Minibinder design against a Marinobacter DUF952 domain-containing protein

Target sequence: MEVRHLYRVISAKGWWKAHRSGVIEPCQADRRAGLMHLSTRDQVEAVAVQHFSASEFPVVVELDVDHFRDDLHWQAPTMSLPGGSPMLRGSCIDMGWVSGLHLLLFSEQNGNPRCTMKAERLDWVL

Starting binder sequence: MSRREREERERRRRQRRLFKRFNELQIARAKAAIKENGSEDAKEILEMFKELYDEEDREELEEEQ

In silico complex, binder last:
């Protein structure tokens, strides 16, 4: 099945910066890899919990793969990311590629942080 | 203008509306967090998102002209 969307989690401050610059800049892991890390839909919540807290008000940025399909590289699965890792060749993510934005809801289960992506929250505000 | 140019202009307009709606939602979330527990992080985020929302309004008006 062909992937139509990939995702990137950034903080609210990262979103603010991306608005001003027009691009999402590499994080330290991206710079170390020489590639921009993206996520599949199934990976979003785990990535968010691993790298962000609720106080950062993180944003899930949905990207239309049609804009960058030829620059994708899929890193092999690992135990921490069994679906593999989509990696973007290049030094930034263009805000023009954004096709959707989603909320993250943070909670705990037995003291362990949990996170859920909530697309319906955008519809709720309407 | 060409069909391709019209479609790209419309795509950018849809994206701008998406950003505006999302920034409104984030403003509402930050306000709720401030009311619930006085979060200092939420106060900072509220001001940042208000700024983004105001910029989107200004850009939308300029594009339509």
């Amino acid at each position: 099945m062909e992937v139509r969307h990939l995702y990137r989690v950034i903080s609210a401050k990262g979103w603010w910066k991306a608005h001003r610059s027009g691009v999402i800049e590499p994080c330290q892991a991206d710079r170390r890899a020489g590639l921009m890390h993206l996520s599949t839909r199934d990976q979003v919540e785990a990535v968010a919990v691993q790298h962000f807290s609720a106080s950062e008000f993180p944003v899930v940025v949905e990207l239309d793969v049609d804009h960058f399909r030829d620059d994708l590289h899929w890193q092999a699965p690992t135990m921490s990311l069994p679906g593999g890792s989509p990696m973007l060749r290049g030094s930034c993510i263009d805000m023009g590629w954004v096709s959707g934005l989603h909320l993250l809801l943070f909670s705990e289960q037995n003291g362990n942080p949990r996170c859920t992506m909530k697309a319906e929250r955008l519809d709720w505000v309407l | 203008m060409s069909r391709r140019e019209r479609e790209e202009r419309e795509r950018r307009r849809r994206q701008r509306r998406l950003f505006k709606r999302f920034n409104e939602l984030q403003i509402a979330r930050a306000k709720a967090a401030i009311k619930e527990n006085g979060s200092e992080d939420a106060k900072e985020i509220l001001e940042m998102f208000k700024e983004l929302y105001d910029e989107e309004d200004r850009e939308e008006l300029e594009e339509e002209q």

All structures here were generated by a model, and the effects on binding were predicted from them rather than measured.

Candidate 1. Arg29→Phe + Ala30→Ile + Glu51→Arg appeared, in the prediction, to compromise binding severely. Arg29, on the binder's first helix, had rested against target Leu103 and hydrogen-bonded to the backbone of Leu104. Phenylalanine cannot make that bond and lay against target Phe57 and Leu105 instead. Ile30 also met Phe57, while Arg51, on the second helix, found no stable partner. The binder shifted, and its Arg11 and Gln15 lost hydrogen bonds to the target backbone. The changes were dropped, and this candidate alone could not apportion the blame.

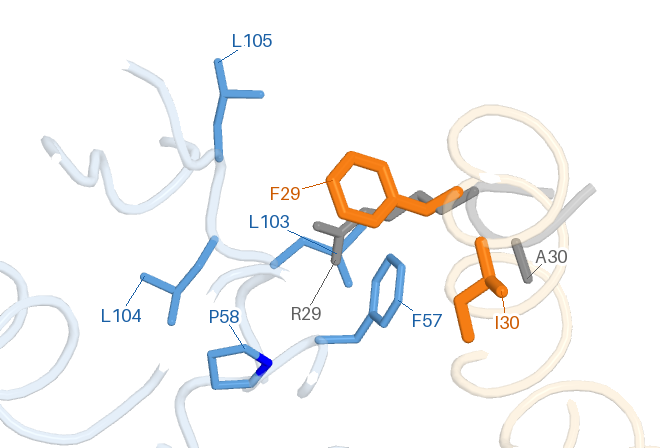
Arg29→Phe and Ala30→Ile near target Phe57, Leu103, Leu104 and Leu105, with old side chains in gray, new ones in orange and target residues in blue. Throughout, dashed lines are the polar contacts of just the one model drawn; the description keeps to bonds found in a majority of the models.

Candidate 2. Phe22→Val was flagged as probably binding more loosely than the baseline. The ring, on the first helix, had spanned target Val59, Leu101 and Leu103, whereas valine no longer reached Leu103. The shorter side chain probably left this hydrophobic patch underfilled, so Phe22 stayed.

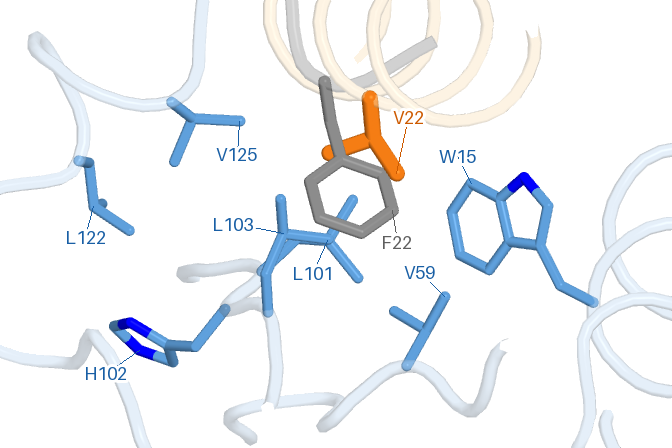
Phe22→Val with target Val59, Leu101 and Leu103.

Candidate 3. Following Leu25→Arg, the binder was expected to hold the target about as tightly as the baseline. Arginine kept this first-helix position's contact with target Leu103 and added a salt bridge to target Glu120. Exposed charge pairs often gain little because water competes for both partners, which may have applied here. Leu25 was retained.

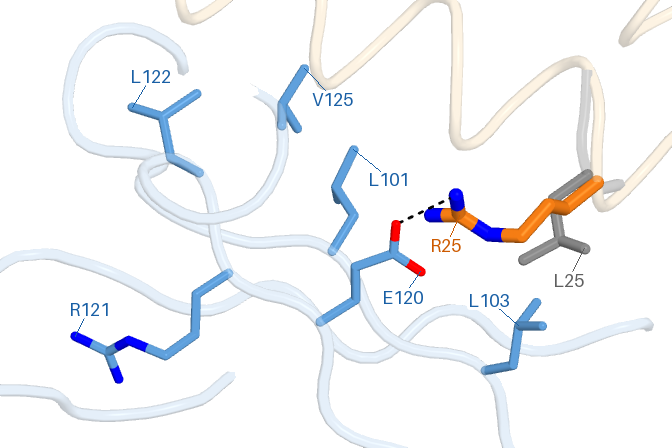
Leu25→Arg with target Leu103 and Glu120.

Candidate 4. Gln26→Ala appeared to weaken predicted binding. The first-helix glutamine had only grazed target Phe57, Val59 and Leu103, and alanine made no lasting contact. Such light contacts did not clearly explain the loss, although glutamine may have helped cover the edge of the patch. The change was not kept.

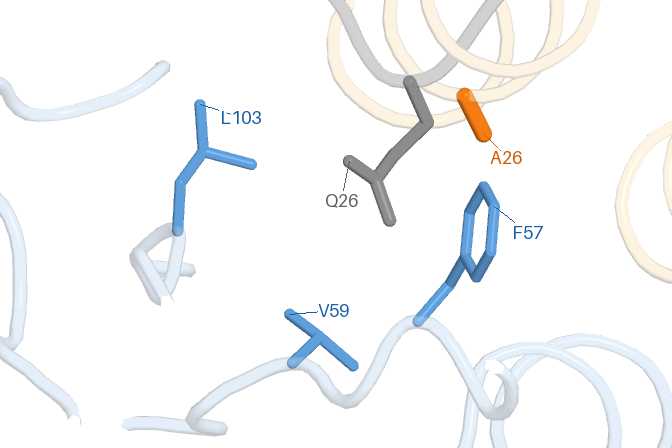
Gln26→Ala with target Phe57, Val59 and Leu103.

Candidate 5. Phe49→Tyr was predicted to be indistinguishable from the baseline. On the second helix, either ring sat against target Ala12 and Trp15, and the new hydroxyl hydrogen-bonded to the backbone of Ala12. That bond may only have repaid the cost of taking the hydroxyl out of water. Phe49 remained.

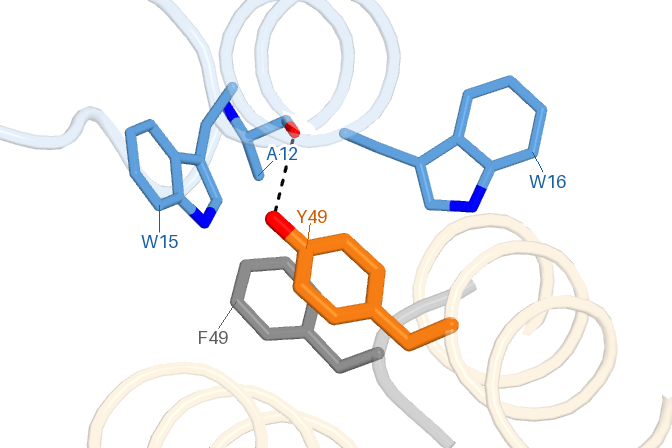
Phe49→Tyr with target Ala12, Trp15 and Trp16.

Candidate 6. With Asn23→Ala + Glu44→Tyr + Leu52→Phe, the binder was expected to bind less tightly. Ala23, on the first helix, lost asparagine's hydrogen bond to target Trp15. On the second helix, Tyr44 leaned against target Lys13 where glutamate had formed a salt bridge, and Phe52 added target Trp15 to leucine's contacts with Trp16 and His19. Binder Gln15 also lost bonds to the target backbone. The polar losses may have outweighed the extra packing, but no single change could be blamed, and all were discarded.

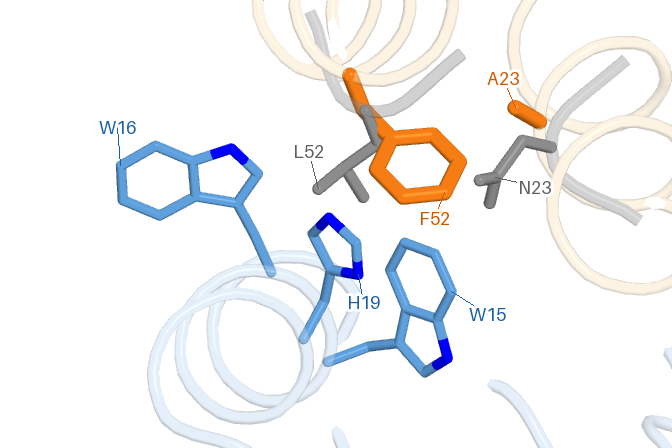
Leu52→Phe and Asn23→Ala with target Trp15, Trp16 and His19.

Candidate 7. Phe19→Leu appeared to compromise binding in the model. From the first helix, phenylalanine had touched target Trp15, His19, Met95, Val98 and Leu101, while leucine reached only Trp15 and Leu101. A broad, flat ring probably suited the space beside the tryptophan better than a branched chain. The baseline kept Phe19.

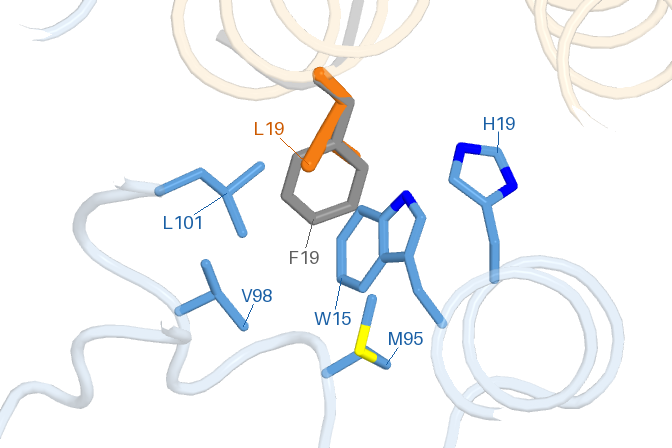
Phe19→Leu with target Trp15, His19, Met95, Val98 and Leu101.

Candidate 8. Glu51→Gln was flagged as probably matching the baseline's affinity. The second-helix glutamate had merely brushed target Trp16 and Arg20, and glutamine formed a hydrogen bond to Trp16. A bond at such a peripheral position seemed to be worth little, and the change was not adopted.

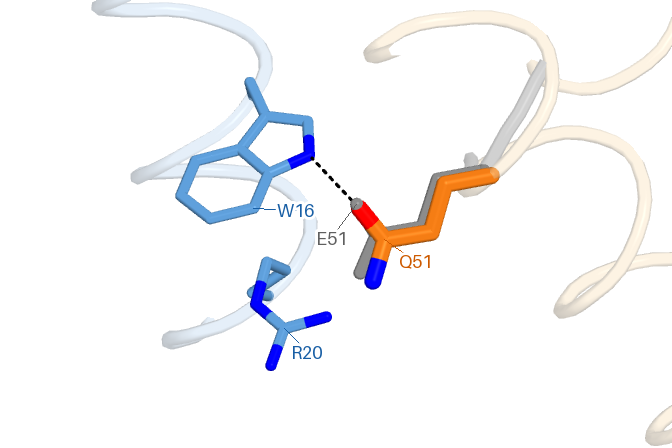
Glu51→Gln with target Trp16 and Arg20.

Candidate 9. Following Glu56→Leu, the binder was predicted to bind more tightly. Glutamate, late in the second helix, had both touched target His19 and hydrogen-bonded to it, whereas leucine kept only the nonpolar contact. Covering the histidine ring without taking a charge out of water may have been the better trade. Elsewhere, binder Gln26 gained a bond to the backbone of target Phe57, and binder Met48 reached target Ala12. This design became the baseline.

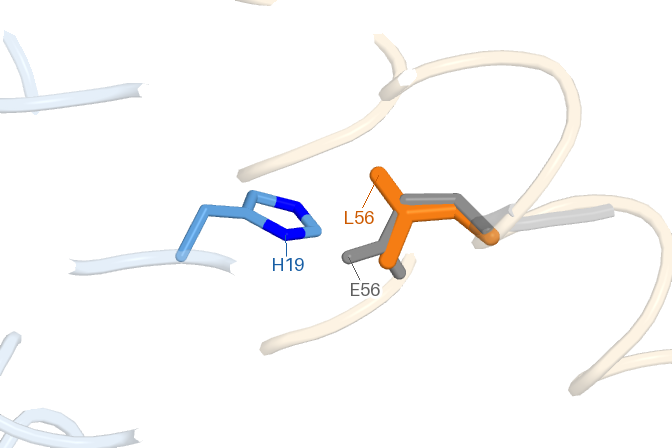
Glu56→Leu with target His19.

Candidate 10. Leu52→Tyr appeared to reduce computed affinity. Leucine had lain against target Trp16 and His19, but tyrosine met only Trp16. The effect extended to the first helix, where Arg29 exchanged its bond to the backbone of target Leu104 for one to Phe57, and Gln26 lost its own bond to Phe57. In this setting, the larger ring seemed to unsettle the fit. Leu52 stayed.

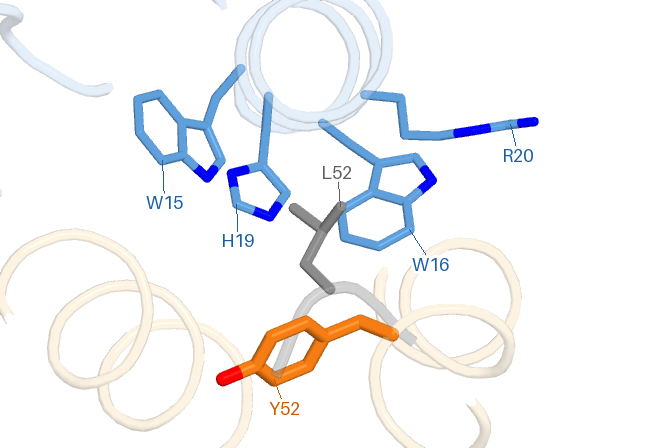
Leu52→Tyr with target Trp15, Trp16, His19 and Arg20.

Candidate 11. Leu18→Phe was predicted to be looser than the baseline. The first-helix leucine had sat against target Gly100 and Leu101, and the ring extended this to Leu122 and Trp124. Binder Arg21, however, lost a salt bridge to target Glu120. The contacts gave no clear explanation, but a wider footprint alone did not help, and the change was dropped.

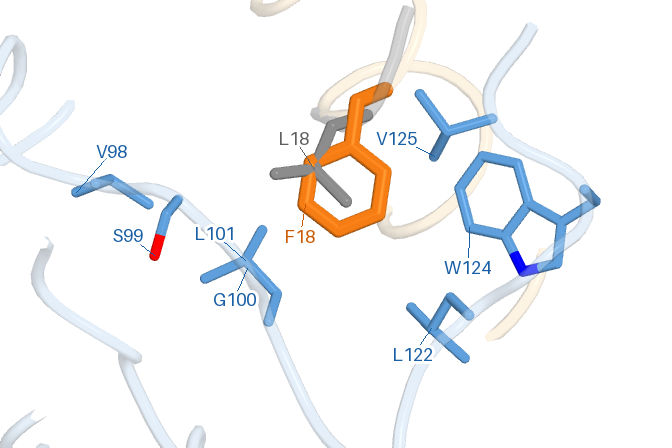
Leu18→Phe with target Gly100, Leu101, Leu122 and Trp124.

Candidate 12. After Ile45→Ala, tighter binding was expected. Isoleucine, on the second helix, had touched target Ala12 and Phe57, and alanine kept only Phe57. Its neighbors gained, however, as binder Phe49 reached target Phe57 and binder Leu52 reached target Trp15. Removing a bulky branched side chain plausibly let the helix settle closer. Binder Arg21 also traded its salt bridge to target Glu120 for contact with Trp124. Ala45 joined Leu56 in the baseline.

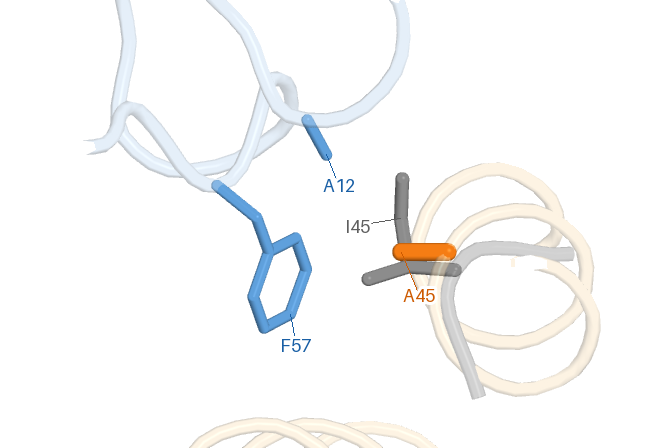
Ile45→Ala with target Ala12 and Phe57.

Candidate 13. Leu52→Thr appeared neutral for predicted binding. Leucine had by then been touching target Trp15, Trp16 and His19, while the smaller, more polar threonine kept only His19. This suggested that the position's contacts with the tryptophans were dispensable. With nothing gained, Leu52 was retained.

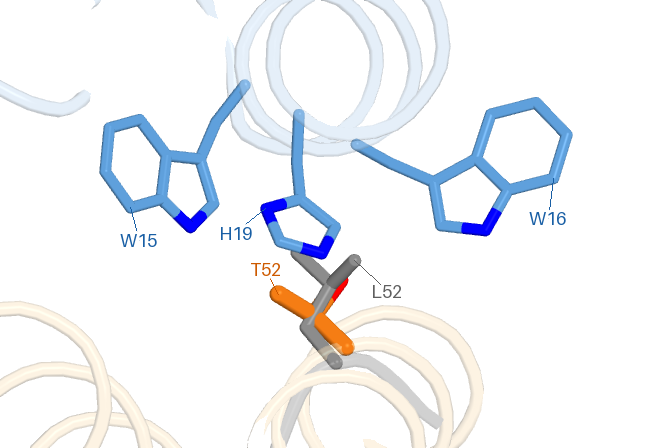
Leu52→Thr with target Trp15, Trp16 and His19.

Candidate 14. Leu18→Tyr + Phe19→Tyr + Met48→Ala was flagged as probably binding more tightly than the baseline. Tyr18 kept leucine's contacts with target Gly100, Leu101 and Trp124 and added a hydrogen bond to the backbone of Leu101, which phenylalanine could not have offered. Tyr19 held target Trp15 and Leu101 but let go of Met95 and Val98. Ala48, on the second helix, kept target Ala12 and gave up Lys13 and Trp16. Binder Arg11 and Gln15 lost bonds to the target backbone, while binder Arg29 and Ala33 gained contact with target Phe57. The bond from Tyr18 was a plausible contributor, but no change was isolated. All three were carried forward.

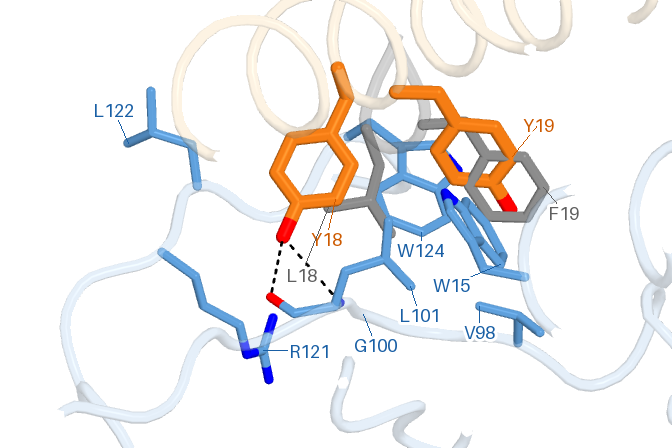
Leu18→Tyr and Phe19→Tyr with target Trp15, Gly100, Leu101 and Trp124.

Candidate 15. Following Tyr18→Met + Gln26→Leu + Arg29→Val, the binder was predicted to bind far less tightly. Met18 only skimmed target Val98, Ser99 and Gly100, losing tyrosine's packing and its bond to Leu101. Leu26 settled against target Val59 and Leu103 more firmly than glutamine had. Val29 kept target Phe57 but lost Leu103 and the bond to Leu104, and the binder moved on the target. Losing backbone anchors at both ends of this stretch of helix may have let it slide, although the individual effects were not separated. The baseline was unchanged.

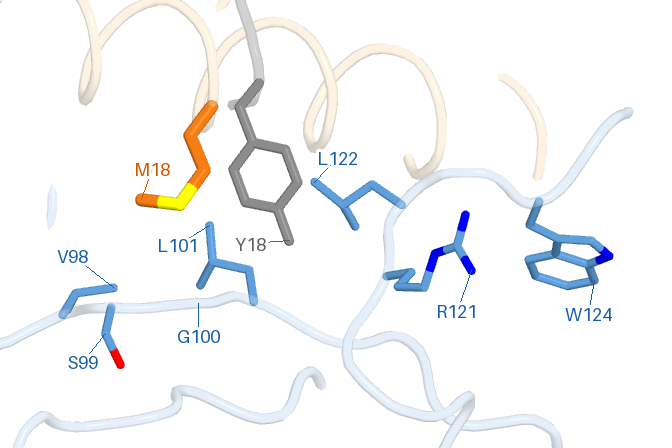
Tyr18→Met with target Val98, Ser99, Gly100, Leu101 and Trp124.

Candidate 16. Glu55→Ala appeared to leave modelled binding about the same. The second-helix glutamate had made only a glancing contact with target His19, and alanine had no consistent partner. The position probably contributed little, and Glu55 was left in place.

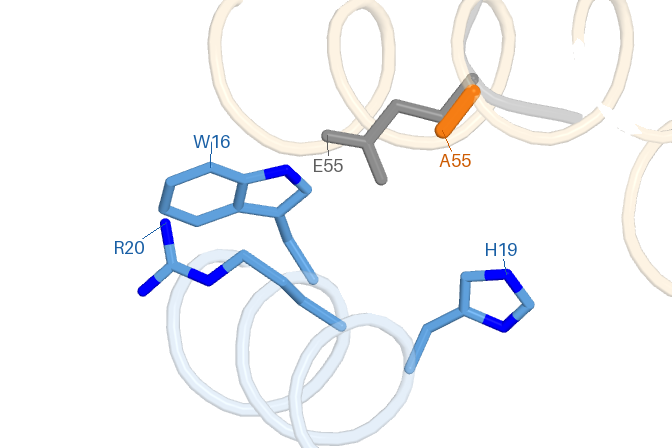
Glu55→Ala with target Trp16, His19 and Arg20.

Candidate 17. Leu52→Tyr, made on the updated baseline, was predicted to be indistinguishable from it. Unlike in candidate 10, tyrosine matched leucine's contacts with target Trp15, Trp16 and His19, and it also hydrogen-bonded to His19. The smaller alanines at binder positions 45 and 48 may have made the ring easier to accommodate. Leu52 was kept.

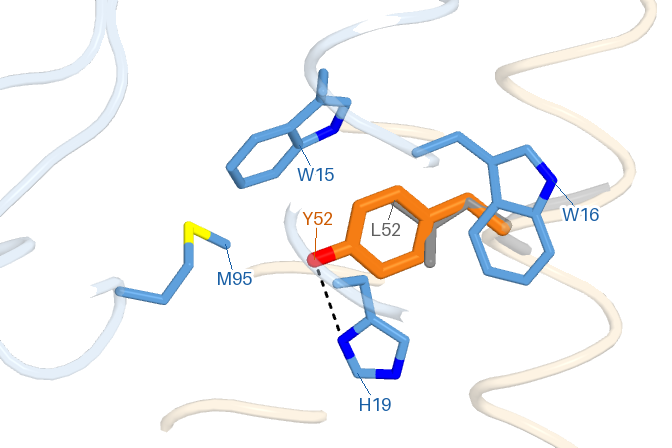
Leu52→Tyr with target Trp15, Trp16 and His19.

Candidate 18. With Arg29→Val alone, the binder was expected to bind far less tightly. Valine still touched target Phe57 but neither reached Leu103 nor bonded to the backbone of Leu104. Arginine probably suited the site because its long chain could cover hydrophobic residues while its tip bonded to the backbone. Its removal could have accounted for much of the loss in candidate 15, and perhaps in candidate 1. Arg29 stayed.

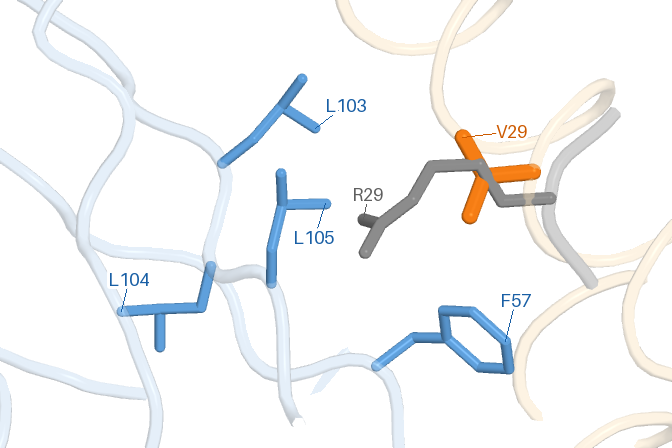
Arg29→Val with target Phe57, Leu103, Leu104 and Leu105.

The best design overall was candidate 14, which carried Leu18→Tyr + Phe19→Tyr + Ile45→Ala + Met48→Ala + Glu56→Leu. It was predicted to bind far more tightly than the starting design, and its interface was modelled with confidence.

Final binder sequence: MSRREREERERRRRQRRYYKRFNELQIARAKAAIKENGSEDAKEALEAFKELYDELDREELEEEQ

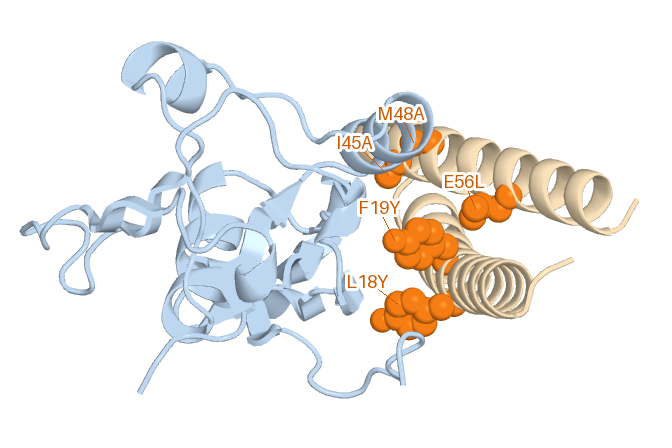
The whole final complex, with the target in pale blue, the binder in pale orange and the side chains that differ from the start as orange spheres.

On the binder's first helix, the predictions favored Arg29 most clearly, lying across target Phe57 and Leu103 and bonded to the backbone of Leu104. They also favored Phe22 against the target's Val59, Leu101 and Leu103, an aromatic ring at position 19 beside target Trp15, and glutamine over alanine at 26. Tyr18, bonded to the backbone of target Leu101, belonged to the best design, although its benefit was seen only in combination.

On the second helix, the predictions favored a small side chain at 45, next to target Phe57, and leucine over glutamate at 56, although Leu56 had no steady target contact in the final model. Ala48 was likewise small, but was never tried alone. Position 49 accepted phenylalanine or tyrosine against target Ala12 and Trp15. Position 52 tolerated leucine, threonine or, depending on its surroundings, tyrosine, and each tolerated version kept contact with target His19.

The predictions argued against replacing Arg29 with a nonpolar residue, shrinking the rings at 19 and 22, and placing phenylalanine at 18. New salt bridges or hydrogen bonds from binder positions 25, 49, 51 and 52 brought no predicted gain.